Reading mutations in a minibinder for catechol 2,3-dioxygenase

The starting design is a 63-residue minibinder that rests its first strand, a helix and a long loop against catechol 2,3-dioxygenase from Pseudomonadota. All structures and binding outcomes here come from a predictive model, not from measurement.

Target sequence: MFAHVQIGASDLRRMCVFYDRVLVHFGLERAAPLDAAGPAGIIWRVPARRWPQFVIGAPFDGGEATVGHGTQVSFLAAERPVVDAAWRAAMLNGGVDQGQPGLRLRYAPDFYAAYCLDPEGHKLCFVHTREVLG

Starting binder: GEETTSPVKDEKSAKRLVKFYKDAKKNGEKAYDEDDNPLDPIPKIKKNKDGSISVVVTFRKIK

Structure prediction before any mutation:
């Protein structure tokens, strides 16, 4: 499986407000900055586990972060109300709506998802489906 | 304050999103800036020149 996913961020403080309030619905909490290898990065993970991680950080070359066209990070929700809660948190904390919670039957009969952009324009999906959990 | 612009597919979707923000305020659900100051979301519907519709939300500090 994935060890981590990293996206670029230019305004780490603003991005931390957004991700702290969204990722808690997936059991992910911001880790203490114990590892200082390389440029400053902010990590969310399950508190009892080091991996997997969601990471934001400034690009290593010191340039501005960019959004990868056509990329998307999807977070797996344990149940449909978690999709709703994450989407609400995103909308209240600087996210841009890209698809309100609902079924997406094209992918699976029970594929319940919502989509947004984070404050810097990275596309996210919050999804519940038994096919991914199985 | 901060501002977001969400594209929506039609006027019904725009009104639903506006209602979401109005209901959140009515229910005491607050946004916060990076200094933990509470913000009110202020939604409005915008008709774009190409005929598409967006919802613009301004987040203003609560006094």
């Amino acid at each position: 499986m994935f060890a981590h996913v990293q996206i670029g961020a230019s305004d780490l403080r603003r991005m931390c407000v957004f991700y702290d309030r969204v990722l808690v619905h997936f059991g992910l909490e911001r880790a203490a900055p114990l590892d200082a290898a390389g440029p400053a990065g902010i990590i969310w993970r399950v508190p009892a586990r080091r991996w997997p991680q969601f990471v934001i950080g400034a690009p290593f070359d010191g340039g501005e972060a960019t959004v990868g066209h056509g990329t998307q990070v999807s977070f797996l929700a344990a149940e449909r109300p978690v999709v709703d809660a994450a989407w609400r948190a995103a909308m209240l904390n600087g996210g841009v709506d890209q698809g309100q919670p609902g079924l997406r039957l094209r992918y699976a009969p029970d594929f319940y998802a919502a989509y947004c952009l984070d404050p810097e324009g990275h596309k996210l999906c919050f999804v519940h489906t038994r096919e991914v959990l199985g | 304050g901060e501002e977001t612009t969400s594209p929506v597919k039609d006027e019904k979707s725009a009104k639903r999103l506006v209602k979401f923000y109005k209901d959140a305020k009515k229910n005491g659900e607050k946004a916060y800036d990076e200094d933990d100051n509470p913000l009110d979301p202020i939604p409005k519907i915008k008709k774009n020149k190409d005929g598409s519709i967006s919802v613009v939300v301004t987040f203003r500090k609560i006094k």

On the binder's first strand, E2 forms a salt bridge with target R14, T4 lies against target G94 and V96, and S6 hydrogen-bonds to the backbone of target D97. The binder's helix sets L17, F20 and Y21 against a patch formed by target W87, R88, M91 and L92, and binder F59 also meets that leucine. In the binder's loop, E29 pairs with target R88, E34 and D35 meet target R13, and Y32 and D36 meet target R21. Every mutation is in the binder, and each mutant is compared with the parent sequence, the best design so far.

Q: What do P7Y, Y21R, E29D and F59L do together?

A: The mutant is far less likely to bind, by the model, and is dropped. In the parent, Y21 hydrogen-bonds to the backbone of target M91 and joins F59 on target L92, while P7 only grazes the target. Losing aromatic packing or shortening the acid that reaches target R88 could be costly, but no reliable pose emerges to show which.

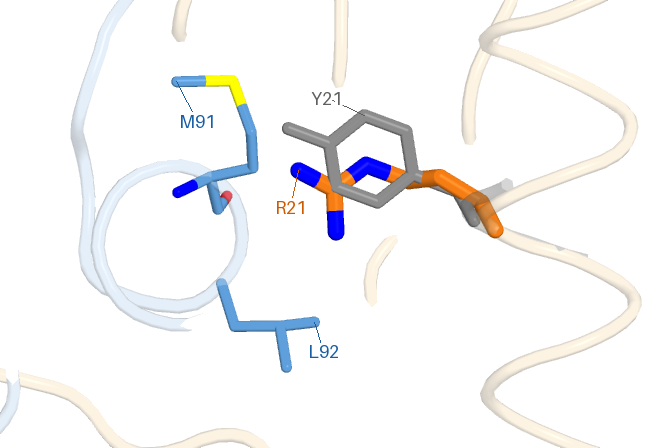
Y21R overlaid on the parent pose near target M91 and L92, with the old side chain gray, the new one orange and target residues blue. In every panel, a dashed line is a polar contact in that particular model; only those that persist from model to model count as bonds in the text.

Q: How does A31S fare?

A: It is predicted to be strongly deleterious, so the parent stays. A31 only brushes target L92, and the model cannot place the mutant with confidence. So light a contact does not explain the loss.

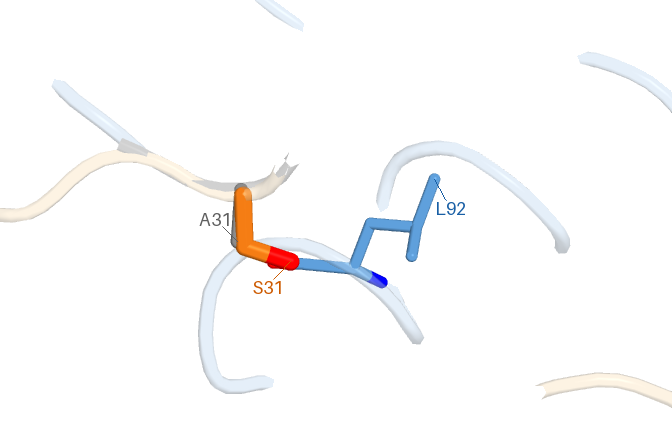
A31S overlaid on the parent pose beside target L92.

Q: What follows from T5I, L17I, E29F and E34D?

A: Predicted affinity is much lower, and the set is discarded. E29F removes the charge that pairs with target R88, L17I reshapes a side chain on target W87, and E34D shortens one on target R13. T5 hardly meets the target. The mutant has no dependable pose, and no single mutation can be blamed.

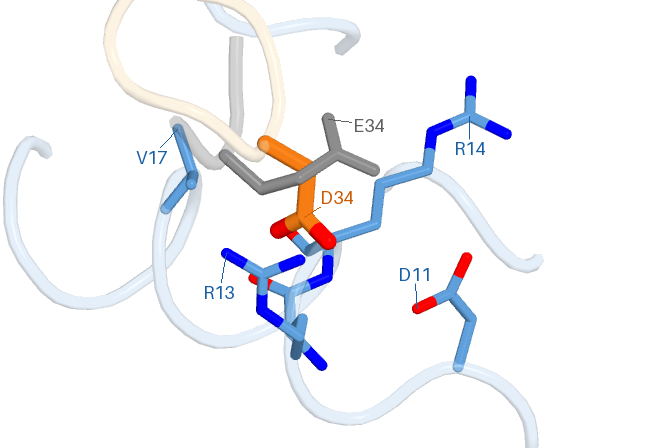
E34D overlaid on the parent pose near target D11, R13, R14 and V17.

Q: What about T5I with S6N?

A: The pair is predicted to stabilize the complex and enters the parent sequence. Position 5 still only grazes target V96. N6 keeps the hydrogen bond to the backbone of target D97, while its packing shifts from that residue to target V96. The longer amide may fit this target strand better.

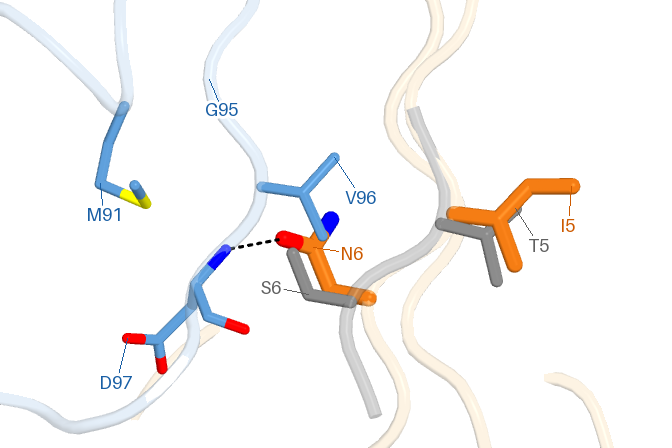
S6N and T5I with target M91, G95, V96 and D97.

Q: What is the effect of E2F?

A: Predicted affinity is higher, and F2 is carried forward. The salt bridge to target R14 goes, but the ring still lies against that arginine and also reaches target G94. Arginine and glycine both offer surfaces a flat ring can cover, which may outweigh the lost charge pair.

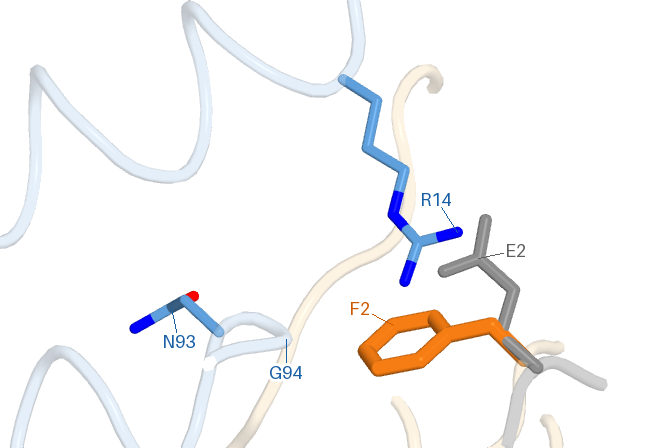
E2F with target R14, N93 and G94.

Q: How does A31S fare in this parent?

A: Now it is predicted to be beneficial, and it is kept. Where alanine brushed target L92, the serine hydroxyl hydrogen-bonds to its backbone, and binder F20 gains packing on the same leucine. Since this mutation scored so differently in the starting design, its value seems to depend on the altered first strand.

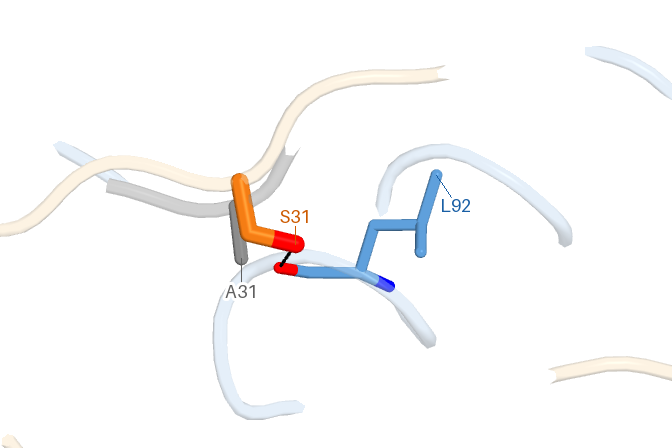
A31S beside target L92.

Q: What does E29Y do?

A: It is predicted to destabilize the complex severely, so E29 stays. The glutamate forms a salt bridge with target R88 and rests on target L92, whereas the mutant has no trustworthy pose. An uncharged ring cannot replace that bridge, which suggests the acid is an anchor.

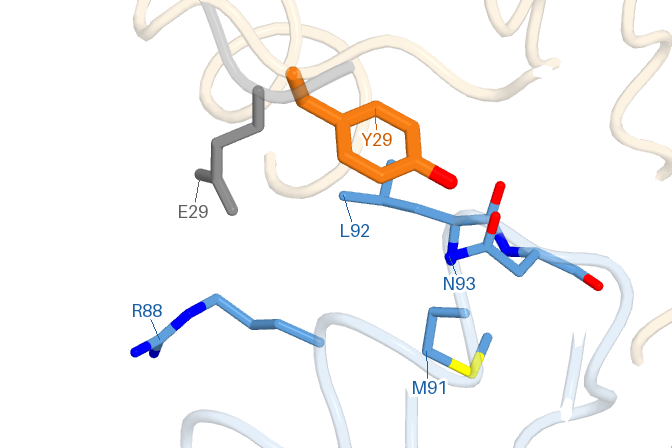
E29Y overlaid on the parent pose near target R88, M91, L92 and N93.

Q: And E3N?

A: This mutation is predicted to be neutral and is not adopted. E3 skims target R14 and N3 makes no lasting contact, so little seems to be at stake.

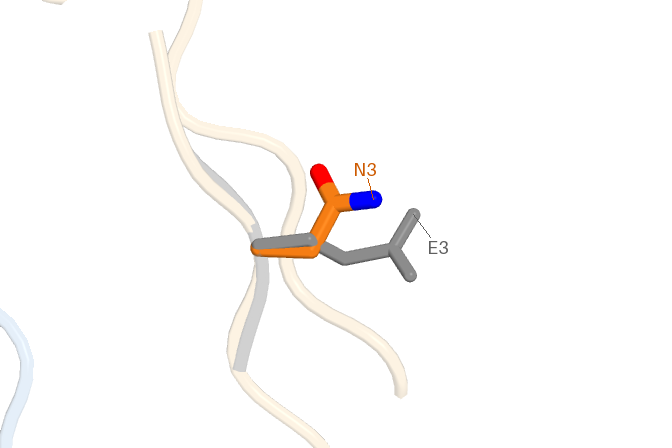
E3N, with no target residue close enough to draw.

Q: What happens with N6G?

A: By the model, binding becomes far less likely, and N6 is retained. The asparagine lies on target V96 and hydrogen-bonds to the backbone of target D97, while the mutant cannot be placed reliably. Glycine removes the side chain and may also loosen the strand.

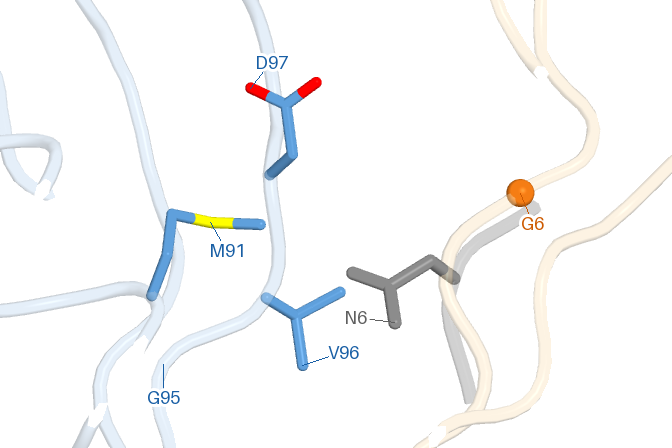
N6G with target M91, G95, V96 and D97.

Q: How does V8A compare with the parent?

A: The mutant is more likely to bind, by the model, and becomes the parent sequence. Neither residue holds a contact with the target, but binder L17 gains packing on target W87. The effect may be indirect, with a smaller loop residue letting the helix settle.

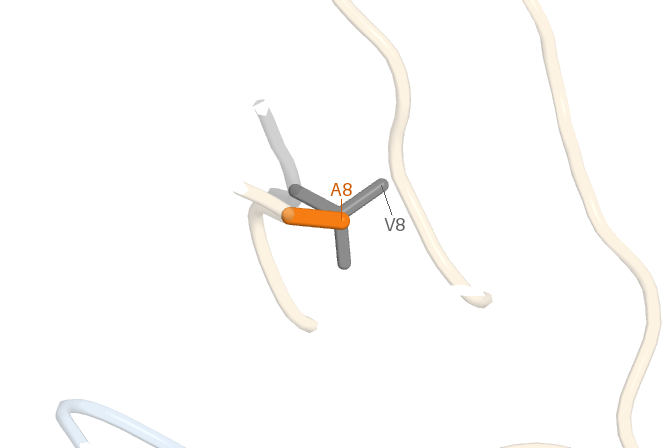
V8A, with no target residue close enough to draw.

Q: What comes of L17I, E29R, Y32F and F59Y?

A: Together they are predicted to be highly deleterious, and none is kept. E29R puts a positive charge where the parent pairs with target R88, a plausible source of repulsion. However, the side chains on target W87 (binder L17) and target L92 (binder F59) also change, as does the lightly engaged Y32. With no credible pose, the cause stays open.

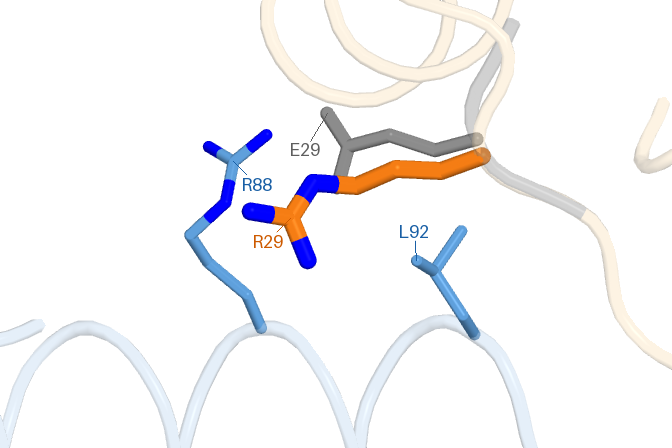
E29R overlaid on the parent pose near target R88 and L92.

Q: What do F2G and S31E do?

A: Predicted affinity is far lower, and the parent stands. G2 loses the ring's contacts with target R14 and G94. E31 lies against target L92 and N93 but lacks serine's hydrogen bond to the target backbone. Either loss could matter, and a new backbone hydrogen bond from binder S13 to target Q100 apparently does not compensate.

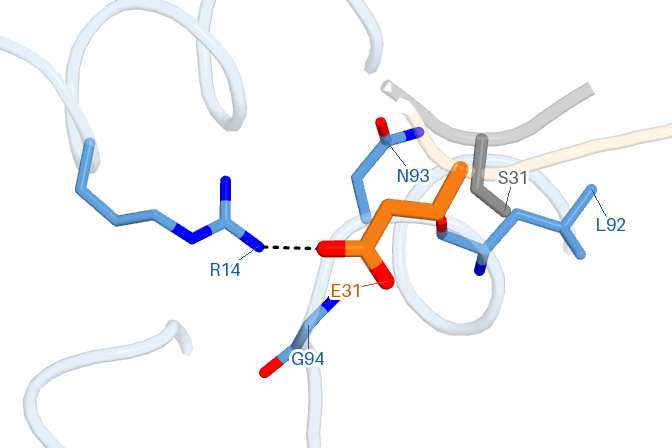
S31E with target R14, L92, N93 and G94.

Q: What about L39V?

A: Predicted affinity is about the same, so the parent is unchanged. Neither side chain engages the target steadily. Loop contacts shift, including a salt bridge gained between binder D36 and target R21, without a net benefit.

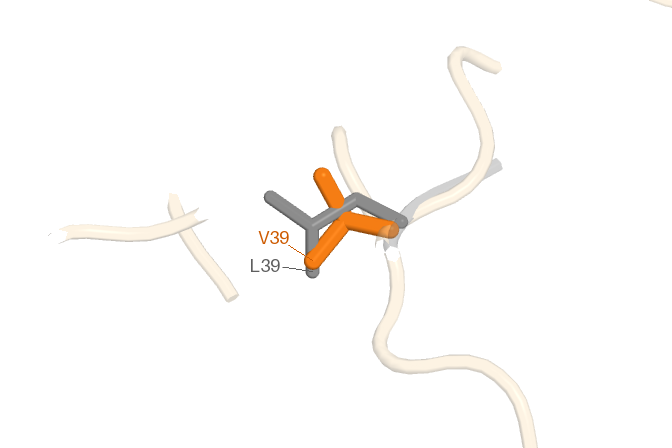
L39V, with no target residue close enough to draw.

Q: How do F20M, D36E, P38L and L39V fare together?

A: They are predicted to stabilize the complex, and all four are carried forward. M20 keeps the packing on target W87, R88 and M91 but leaves target L92, which binder A24 now meets, and binder L17 gains target M91. Where D36 grazed target R21, the longer E36 forms a salt bridge, though near the like charge of target D20. Positions 38 and 39 make no steady contact. Elsewhere, F2 loses target G94 and E34 loses its backbone hydrogen bond to target R13. A flexible methionine and a longer acid may both help, but neither is tested alone.

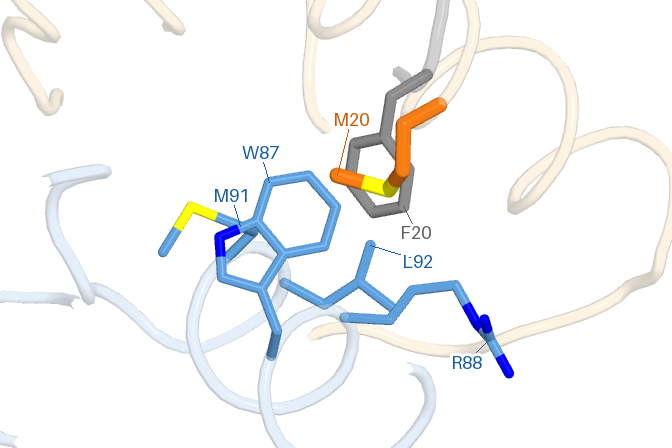
F20M with target W87, R88, M91 and L92.

Q: What does I5T do?

A: The reversal is predicted to be neutral, and I5 stays. Both residues just skim target V96, although binder S13 gains a hydrogen bond to target Q100. This suggests that S6N supplied the earlier gain of the T5I and S6N pair.

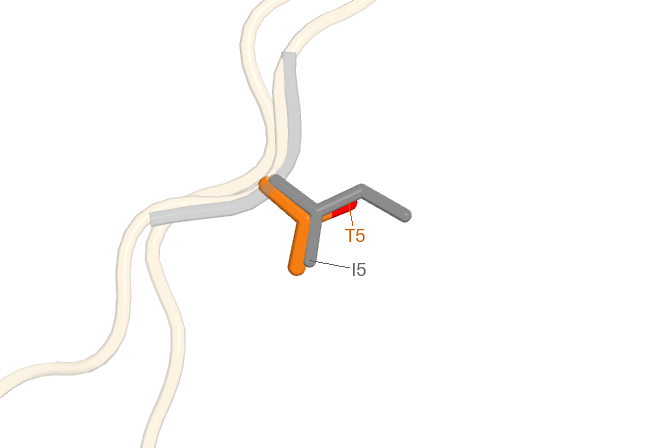
I5T, with no target residue close enough to draw.

Q: What follows from M20F, K30H, D33G and D35A?

A: The model finds this mutant much less likely to bind, and it is set aside. No convincing pose emerges. D35A removes the salt bridge to target R13, while K30 and D33 had only glancing contacts. Earlier parents accommodated F20, so the lost charge or a floppier loop is the likelier, though unproven, cause.

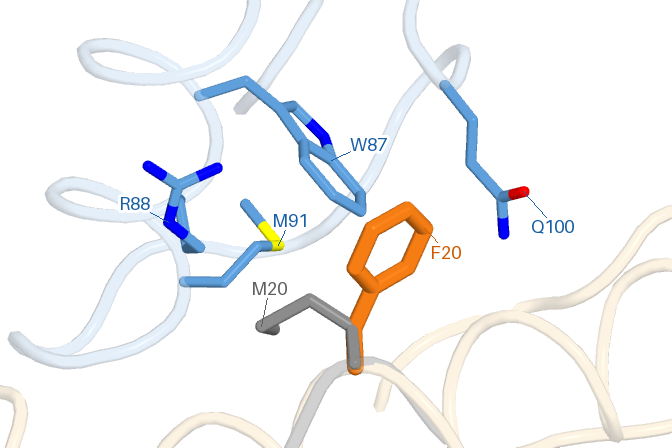
M20F overlaid on the parent pose near target W87, R88, M91 and Q100.

Q: What is the effect of E34K?

A: Predicted affinity hardly moves, and E34 is retained. Glutamate lies on target R13 and R14 and forms a salt bridge with the latter. Lysine stays against target R14 but pairs with target D11. The target offers both charges here, so one bridge may simply replace another.

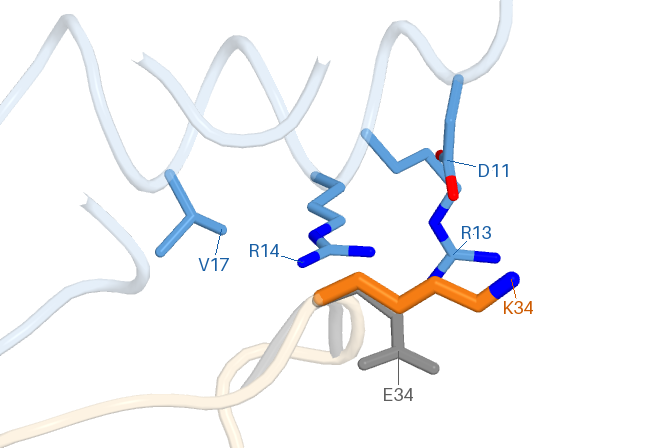
E34K with target D11, R13, R14 and V17.

Q: What happens with F2E and E34D?

A: The pair is predicted to destabilize the complex greatly and is rejected. E2 trades ring packing on target R14 for a salt bridge. D34 still touches target R13 and R14, but loses its own bridge and sits near the like charge of target D11. Both may contribute, and the earlier gain from E2F is consistent with a cost for reversing it.

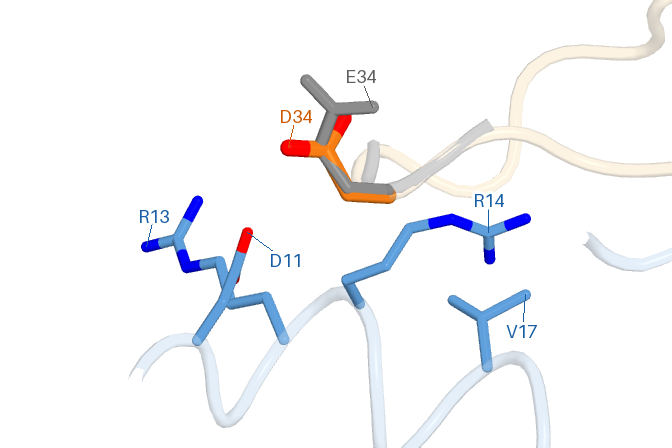
E34D with target D11, R13, R14 and V17.

The best design carries E2F, T5I, S6N, V8A, F20M, A31S, D36E, P38L and L39V. By the model, it is far more likely to bind than the starting design, and its interface is predicted with confidence.

Final binder: GFETINPAKDEKSAKRLVKMYKDAKKNGEKSYDEDENLVDPIPKIKKNKDGSISVVVTFRKIK

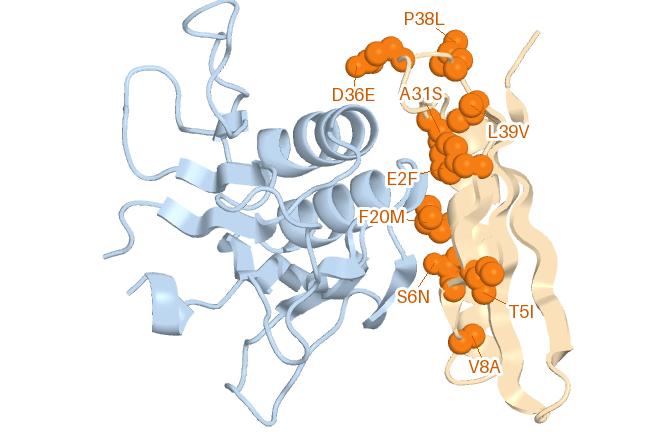
The whole final complex, with the target pale blue, the binder pale orange and side chains that differ from the start as orange spheres.

The predictions favor a binder that covers target W87, M91 and L92 with largely nonpolar side chains, here L17, M20, Y21, A24 and F59. Around that patch, they favor hydrogen bonds to the target backbone, from binder N6, Y21 and, once the first strand is altered, S31. For the target's arginines, the preferred design offers an aromatic ring at binder position 2 for target R14, and acids at binder positions 29, 35 and 36 for target R88, R13 and R21 respectively.

Binder positions 3, 5 and 39 tolerate the substitutions tested alone, and position 34 accepts lysine as well as glutamate. The clearest things to avoid, by the model, are glycine at position 6 and replacing E29. Removing the ring at position 2 from later parents, shortening E34 and neutralizing D35 also look unfavorable, although each appears only alongside other mutations.